An arginine near the end of a helix dominates this site on cytochrome b562 from Chromobacterium. The starting binder, a 121-residue nanobody, gathers its CDR3 loop around that side chain while CDR1, CDR2 and part of the framework lie against the neighboring helices. Every structure and binding effect described here is computed, not measured.

Target sequence: MIAPIFCFVLLHAPSARAGELKSVMKDMKAAMSGAMGSATLPEFTKQLERLRQDAQIASRLSYSGDAATYRQGMQDLQRNLEAAEREAKAGDLTAAKSALQLASRTKRRYHDLLN

Starting nanobody: QVQLVETGGGSVQAGDSLTLSCAASERDLNILMLGWYRQVPGKEREPVAALLWSSGSTNYADSVEGRFTISRDNAKNTMYLRMSSLKPEDTAVYYCAAIAAGLSGDAYDYWGQGTQVTVSS

Structure prediction before any mutation:
Amino acid sequence: MIAPIFCFVLLHAPSARAGELKSVMKDMKAAMSGAMGSATLPEFTKQLERLRQDAQIASRLSYSGDAATYRQGMQDLQRNLEAAEREAKAGDLTAAKSALQLASRTKRRYHDLLN
Amino acid sequence: QVQLVETGGGSVQAGDSLTLSCAASERDLNILMLGWYRQVPGKEREPVAALLWSSGSTNYADSVEGRFTISRDNAKNTMYLRMSSLKPEDTAVYYCAAIAAGLSGDAYDYWGQGTQVTVSS
Repeated sequence: MIAPIFCFVLLHAPSARAGELKSVMKDMKAAMSGAMGSATLPEFTKQLERLRQDAQIASRLSYSGDAATYRQGMQDLQRNLEAAEREAKAGDLTAAKSALQLASRTKRRYHDLLN
Repeated sequence: QVQLVETGGGSVQAGDSLTLSCAASERDLNILMLGWYRQVPGKEREPVAALLWSSGSTNYADSVEGRFTISRDNAKNTMYLRMSSLKPEDTAVYYCAAIAAGLSGDAYDYWGQGTQVTVSS
């Protein structure tokens, strides 16, 4: 008779998490492109909120590879998005896009590390 | 206390359709992502489908793509899983799960208690 074995990490199989994470990263790319291509602050803000929500989801999903690098990337990304939000709230679309462009570089770097 | 409640499980024949529902006990939950998982006794819980609430983007396991459809009713904070062309290998306990805004930690914040789906040949 074998007692139950608790294995929290193994119950969240990497392939399952990879599929969900890939879906979120794809939506982040769409939201980033939408924000950078917007012509108005309302359009920019809508896409930035979508991107912020996607980043929150991504921060909750486990990464089976280098977890420390992944966590740092998510923290860096969230800081970049906060900066872009501050500029948008101040009414400066150009500065908001400049701040978001830094987030885009951060996301691209960590996308390369995940692949 | 927030609960997710699955409904719509039951016993059906191979080839039949069945629709599962997942509803939150509180309607002001700020849901970011909803997912369906399934588990056969003695096996690992596996993902079935996921939906990003704000964008409506979906993701499906290869084994169910083309047969299952996830959808939502924004007004009710309710997610659905329409399962068609059911096979005996779809027999499992089906769970819904959610990630909510403003919370921290790994993985999903909320899980339902599960609903049984049994597909007979």

Numbering runs sequentially along each chain and follows no antibody scheme. The arginine is target Arg60, held by CDR3 backbone hydrogen bonds and a salt bridge from binder Asp109. Nearby, binder Tyr37 and Tyr108 hydrogen-bond to target Glu20, Leu32 and Met33 rest on target Ile57, and CDR2 meets target Asp27. Changes are always to the binder, and each round builds on the current lead, initially the starting design.

Round 1 makes the change A107G in CDR3, where the alanine's backbone hydrogen-bonds to target Arg60. In this binder, A107G boosts predicted binding, and the variant becomes the current lead. Gly107 makes the same bonds, so the contacts do not explain the gain. Glycine's greater backbone freedom may let the loop fit the arginine with less strain.

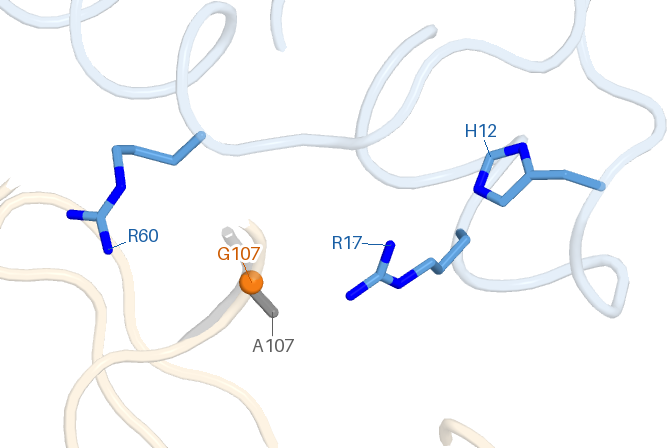
A107G beside target His12, Arg17 and Arg60, with the old side chain gray, the new one orange and target residues blue. The close-ups each come from a single predicted structure, whose polar contacts are dashed; the text follows the consensus of the predictions, so the two can differ.

Round 2 considers T58D, at a CDR2 threonine that only grazes target Ser23. Relative to the current lead, predicted affinity is neither raised nor lowered, and Thr58 stays. The aspartate is just as peripheral, and its charge apparently finds no partner.

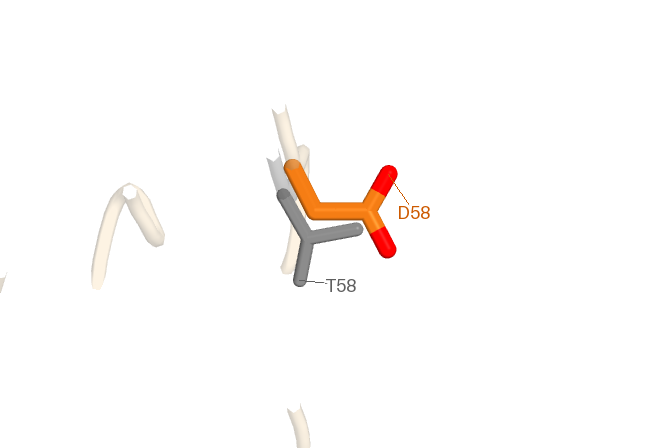
T58D, with no target residue close enough to be drawn.

In round 3, S104K replaces a CDR3 serine whose backbone hydrogen-bonds to target Arg60. Predicted affinity holds steady, and the change is not kept. Lys104 preserves the bond and adds nothing, as might be expected where the main chain makes the contact.

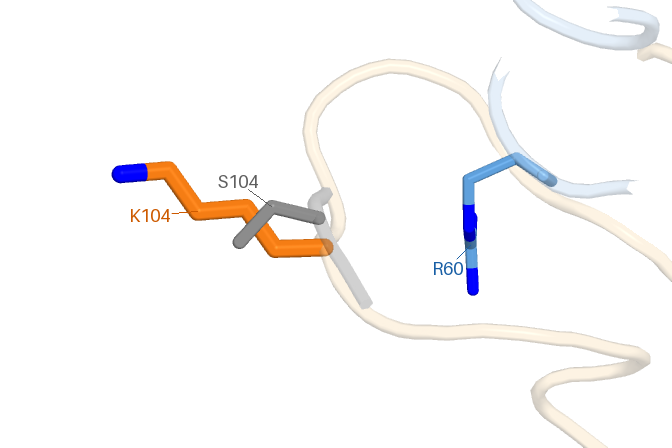
S104K beside target Arg60.

Round 4 models I99L, at a CDR3 isoleucine lying against target Arg60. The modeled complex is stabilized, and Leu99 joins the current lead. The leucine also lies against Arg60, but its surroundings shift. Binder Ala100 gains a backbone hydrogen bond to Arg60 and Asp106 a hydrogen bond to target Ser62, while Ser54 loses its bond to target Gln53. Moving the side-chain branch away from the backbone probably lets CDR3 settle more closely.

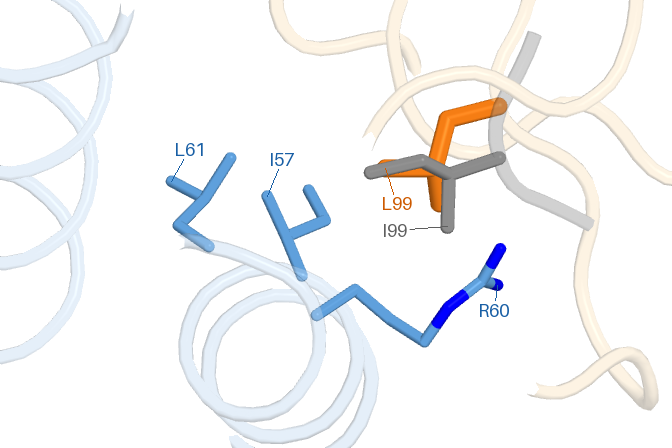
I99L with target Ile57, Arg60 and Leu61.

Round 5 applies S54L+S57R in CDR2. Ser54 now only brushes target Arg50 and Gln53, and Ser57 hydrogen-bonds to target Asp27. The pair is a predicted gain for binding and is carried forward. Leu54 covers target Glu49, Arg50 and Gln53. Arg57 extends along target Ser23, Lys26 and Asp27 and forms a salt bridge with the aspartate, although it also nears the like charge of Arg50. Broader packing and charge pairing could each help, and neither change can be credited alone.

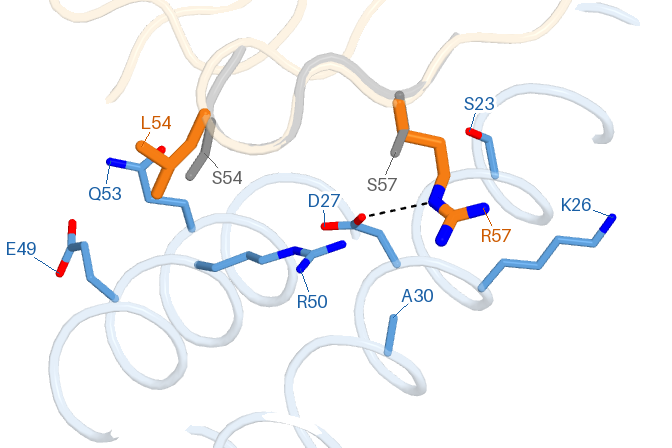
S54L+S57R with target Ser23, Lys26, Asp27, Ala30, Glu49, Arg50 and Gln53.

Round 6 introduces L52S, at a CDR2 leucine seated on target Val24 and Asp27. The effect on predicted binding is strongly negative, and Leu52 is retained. The serine makes only marginal contact with target Ile57. Binder Ser55 loses its hold on target Asp27 and Arg50, and Arg57 leaves Lys26, though Leu99 picks up Ile57. The leucine likely supplies both nonpolar contact and support for the rest of CDR2.

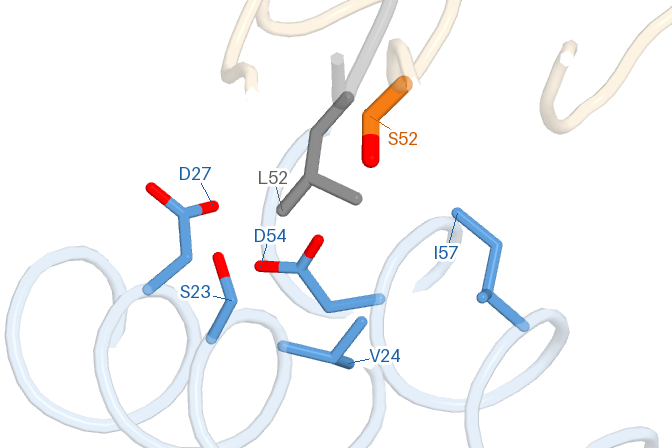
L52S with target Ser23, Val24, Asp27, Asp54 and Ile57.

Round 7 tests L34M, at a CDR1 position with no persistent target contact. The change does not alter predicted binding and is set aside. Met34 likewise stays off the target. The backbone bond from binder Ala100 to Arg60 disappears, which suggests that this bond is dispensable.

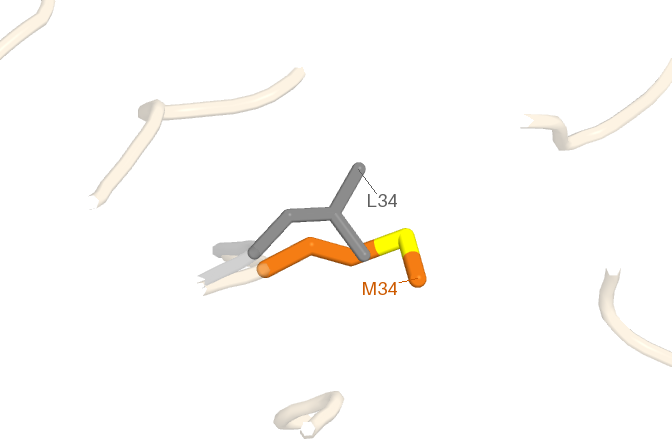
L34M, with no target residue near enough to show.

Round 8 combines N30F+L103G. Asn30 in CDR1 has no consistent contact, and Leu103 in CDR3 bonds to target Arg60 through its backbone. Computed affinity is about level with that of the current lead, which stands. Phe30 just reaches target Gln53, Gly103 keeps the backbone bond, and binder Asp106 loses a salt bridge that it makes to target Arg17 in the lead. Either both changes matter little or their effects cancel.

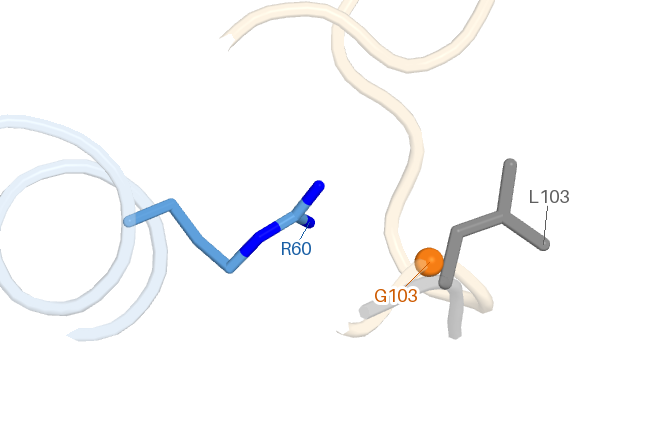
The L103G change of this pair, beside target Arg60.

In round 9, M33S modifies the CDR1 methionine that rests on target Glu20 and Ile57. Predicted affinity falls sharply, and Met33 stays. The serine retains only a slight touch on Ile57. Binder Leu99 gains contact with that residue, but Ala100 loses its bond to Arg60, and Asp106 its links to Arg17 and the Ser62 backbone. The long, nonpolar methionine probably fills a space between the helices that serine cannot.

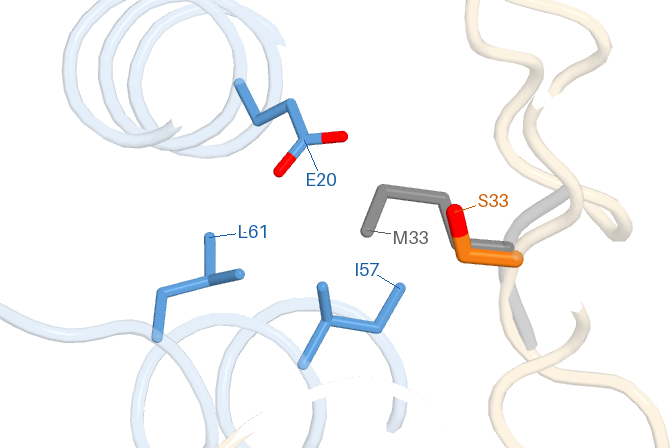
M33S with target Glu20, Ile57 and Leu61.

Round 10 models D109Y, at the CDR3 aspartate that forms a salt bridge with target Arg60. The modeled complex is greatly destabilized, and the change is dropped. Tyr109 lies against target Pro14 instead. Binder Met33 and Ala50 come away from Glu20, and Ala100 from Arg60. New contacts from Leu99 to Ile57 and from the Gly105 backbone to Gln56 do not compensate. Loss of the arginine's countercharge is the likely cause, though the ring's bulk may also disturb the fit.

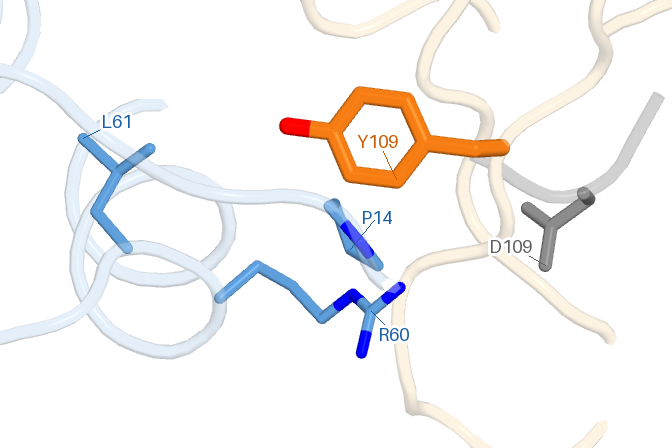
D109Y with target Pro14, Arg60 and Leu61.

Round 11 takes N30F alone, again replacing an asparagine that stands clear of the target. The change is inconsequential for predicted binding and is not adopted. Phe30 skims target Gln53, and binder Asp106 gains packing against Ser62. The ring seems too far toward the rim to bury much surface.

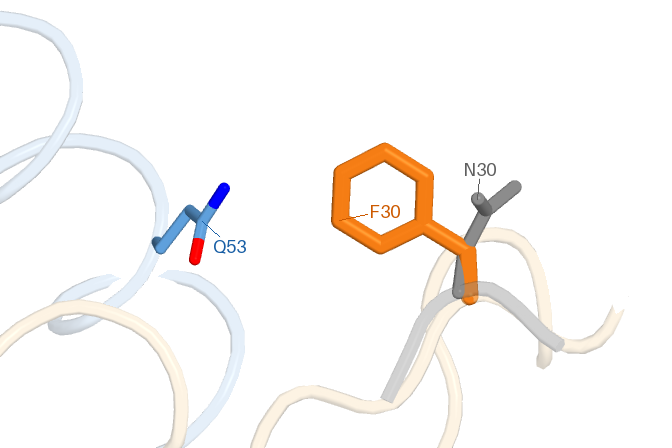
N30F beside target Gln53.

Round 12 takes L103G alone, at the leucine whose backbone bonds to target Arg60. Its predicted effect is neutral, and the current lead keeps Leu103. The bond survives removal of the whole side chain. With round 11, this indicates that the pair in round 8 hides no large opposing effects.

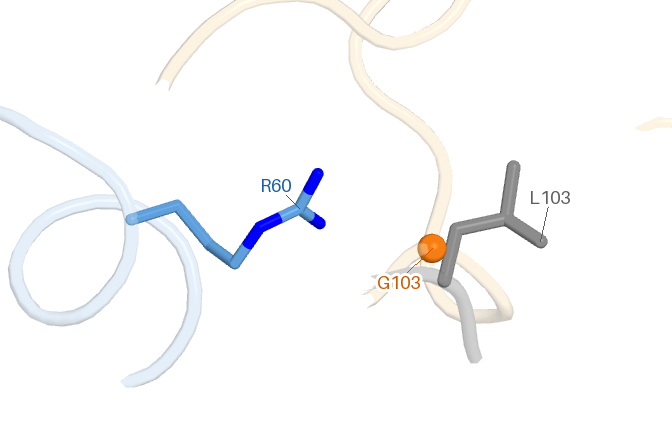
L103G on its own, beside target Arg60.

Round 13 makes D106P in CDR3, where the aspartate pairs with target Arg17 and hydrogen-bonds to Ser62, including its backbone. D106P leaves predicted binding about the same and is not kept. Pro106 gives up these interactions for a glancing contact with Arg60, and binder Ser104 loses its backbone bond to that arginine. The contacts do not explain this tolerance, although polar pairs exposed to water often contribute little.

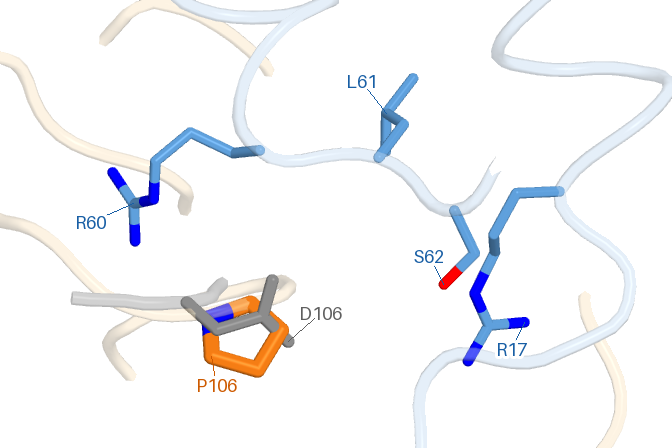
D106P with target Arg17, Arg60, Leu61 and Ser62.

Round 14 considers L54Y, at the CDR2 leucine covering target Glu49, Arg50 and Gln53. Predicted affinity is comparable to that of the current lead, so Leu54 remains. The tyrosine covers the same residues, suggesting that either side chain can lie along their aliphatic portions and that the ring and hydroxyl add little.

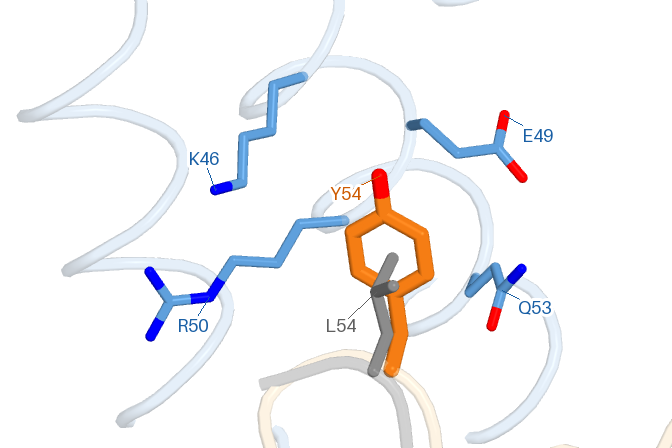
L54Y with target Lys46, Glu49, Arg50 and Gln53.

In round 15, S104T+D106P replaces the serine whose backbone bonds to target Arg60 and the aspartate that engages Arg17 and Ser62. Computed affinity holds steady, and neither change is retained. Both new residues make only slight contact with Arg60. As in round 13, the remaining CDR3 interactions appear sufficient to hold the arginine.

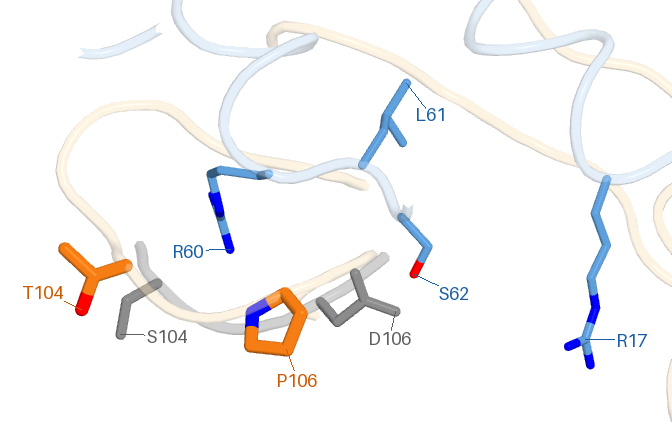
S104T+D106P with target Arg17, Arg60, Leu61 and Ser62.

Round 16 models G105N, at a CDR3 glycine with a backbone hydrogen bond to target Arg60. The modeled complex is essentially unaffected in stability, and Gly105 stays. Asn105 keeps the bond, while binder Ser104 loses its bond to Arg60 and Asp106 its bond to the Ser62 backbone. This stretch evidently can adjust to a side chain at little cost.

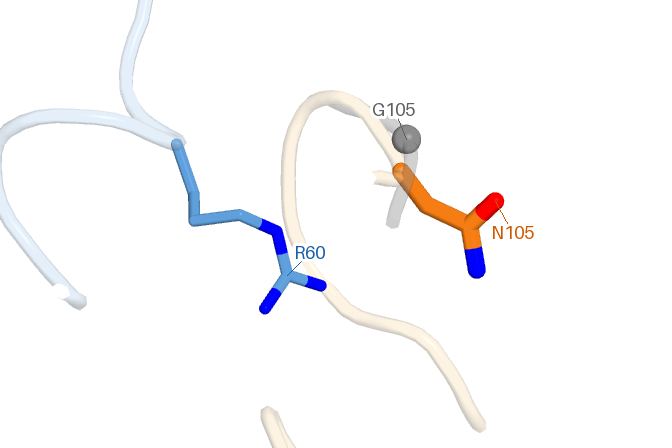
G105N beside target Arg60.

Round 17 applies D106E, lengthening the acidic residue that contacts target Arg17 and Ser62. It is neither a gain nor a loss for predicted binding, and the current lead is unchanged. Glu106 hydrogen-bonds to Ser62 and rests against it but forms no salt bridge with Arg17. Together with the proline variants, this suggests that the bridge is not required.

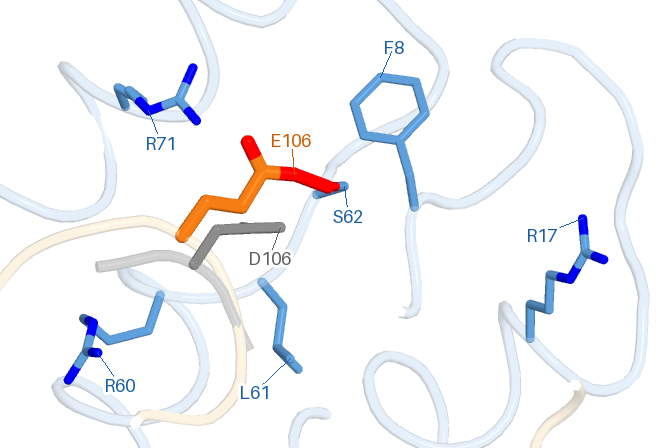
D106E with target Phe8, Arg17, Arg60, Leu61, Ser62 and Arg71.

The best design overall is the lead from round 5, carrying S54L+S57R+I99L+A107G. It is predicted to bind far better than the starting nanobody, and its interface is modeled with confidence.

Final nanobody: QVQLVETGGGSVQAGDSLTLSCAASERDLNILMLGWYRQVPGKEREPVAALLWLSGRTNYADSVEGRFTISRDNAKNTMYLRMSSLKPEDTAVYYCAALAAGLSGDGYDYWGQGTQVTVSS

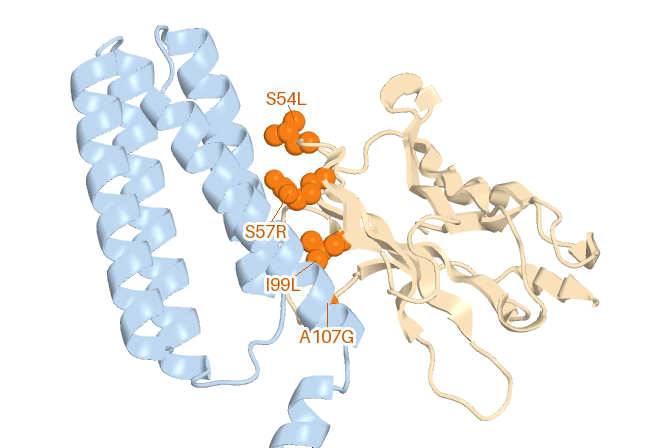
The final complex, with the target pale blue, the binder pale orange and side chains that differ from the start as orange spheres.

The predictions favor a binder that surrounds target Arg60 with CDR3 backbone hydrogen bonds and offers it a carboxylate, here Asp109. Within that loop they prefer leucine to isoleucine at position 99 and glycine to alanine at 107. They also favor substantial nonpolar side chains on the helical face, with binder Met33 over target Glu20 and Ile57, and Leu52 over Val24 and Asp27. In CDR2, a leucine or tyrosine at 54 covers target Glu49, Arg50 and Gln53, and an arginine at 57 pairs with Asp27, although the evidence for a benefit comes only from changing both positions together. Binder Leu32, Tyr37 and Tyr108 keep their contacts in the final model but are untested.

The changes to avoid are shrinking binder Met33 or Leu52 to serine and replacing Asp109 with tyrosine, each of which carries a large predicted cost. Binder positions 30, 34, 58 and 103 to 106 accept the substitutions tried but gain nothing from them in the models.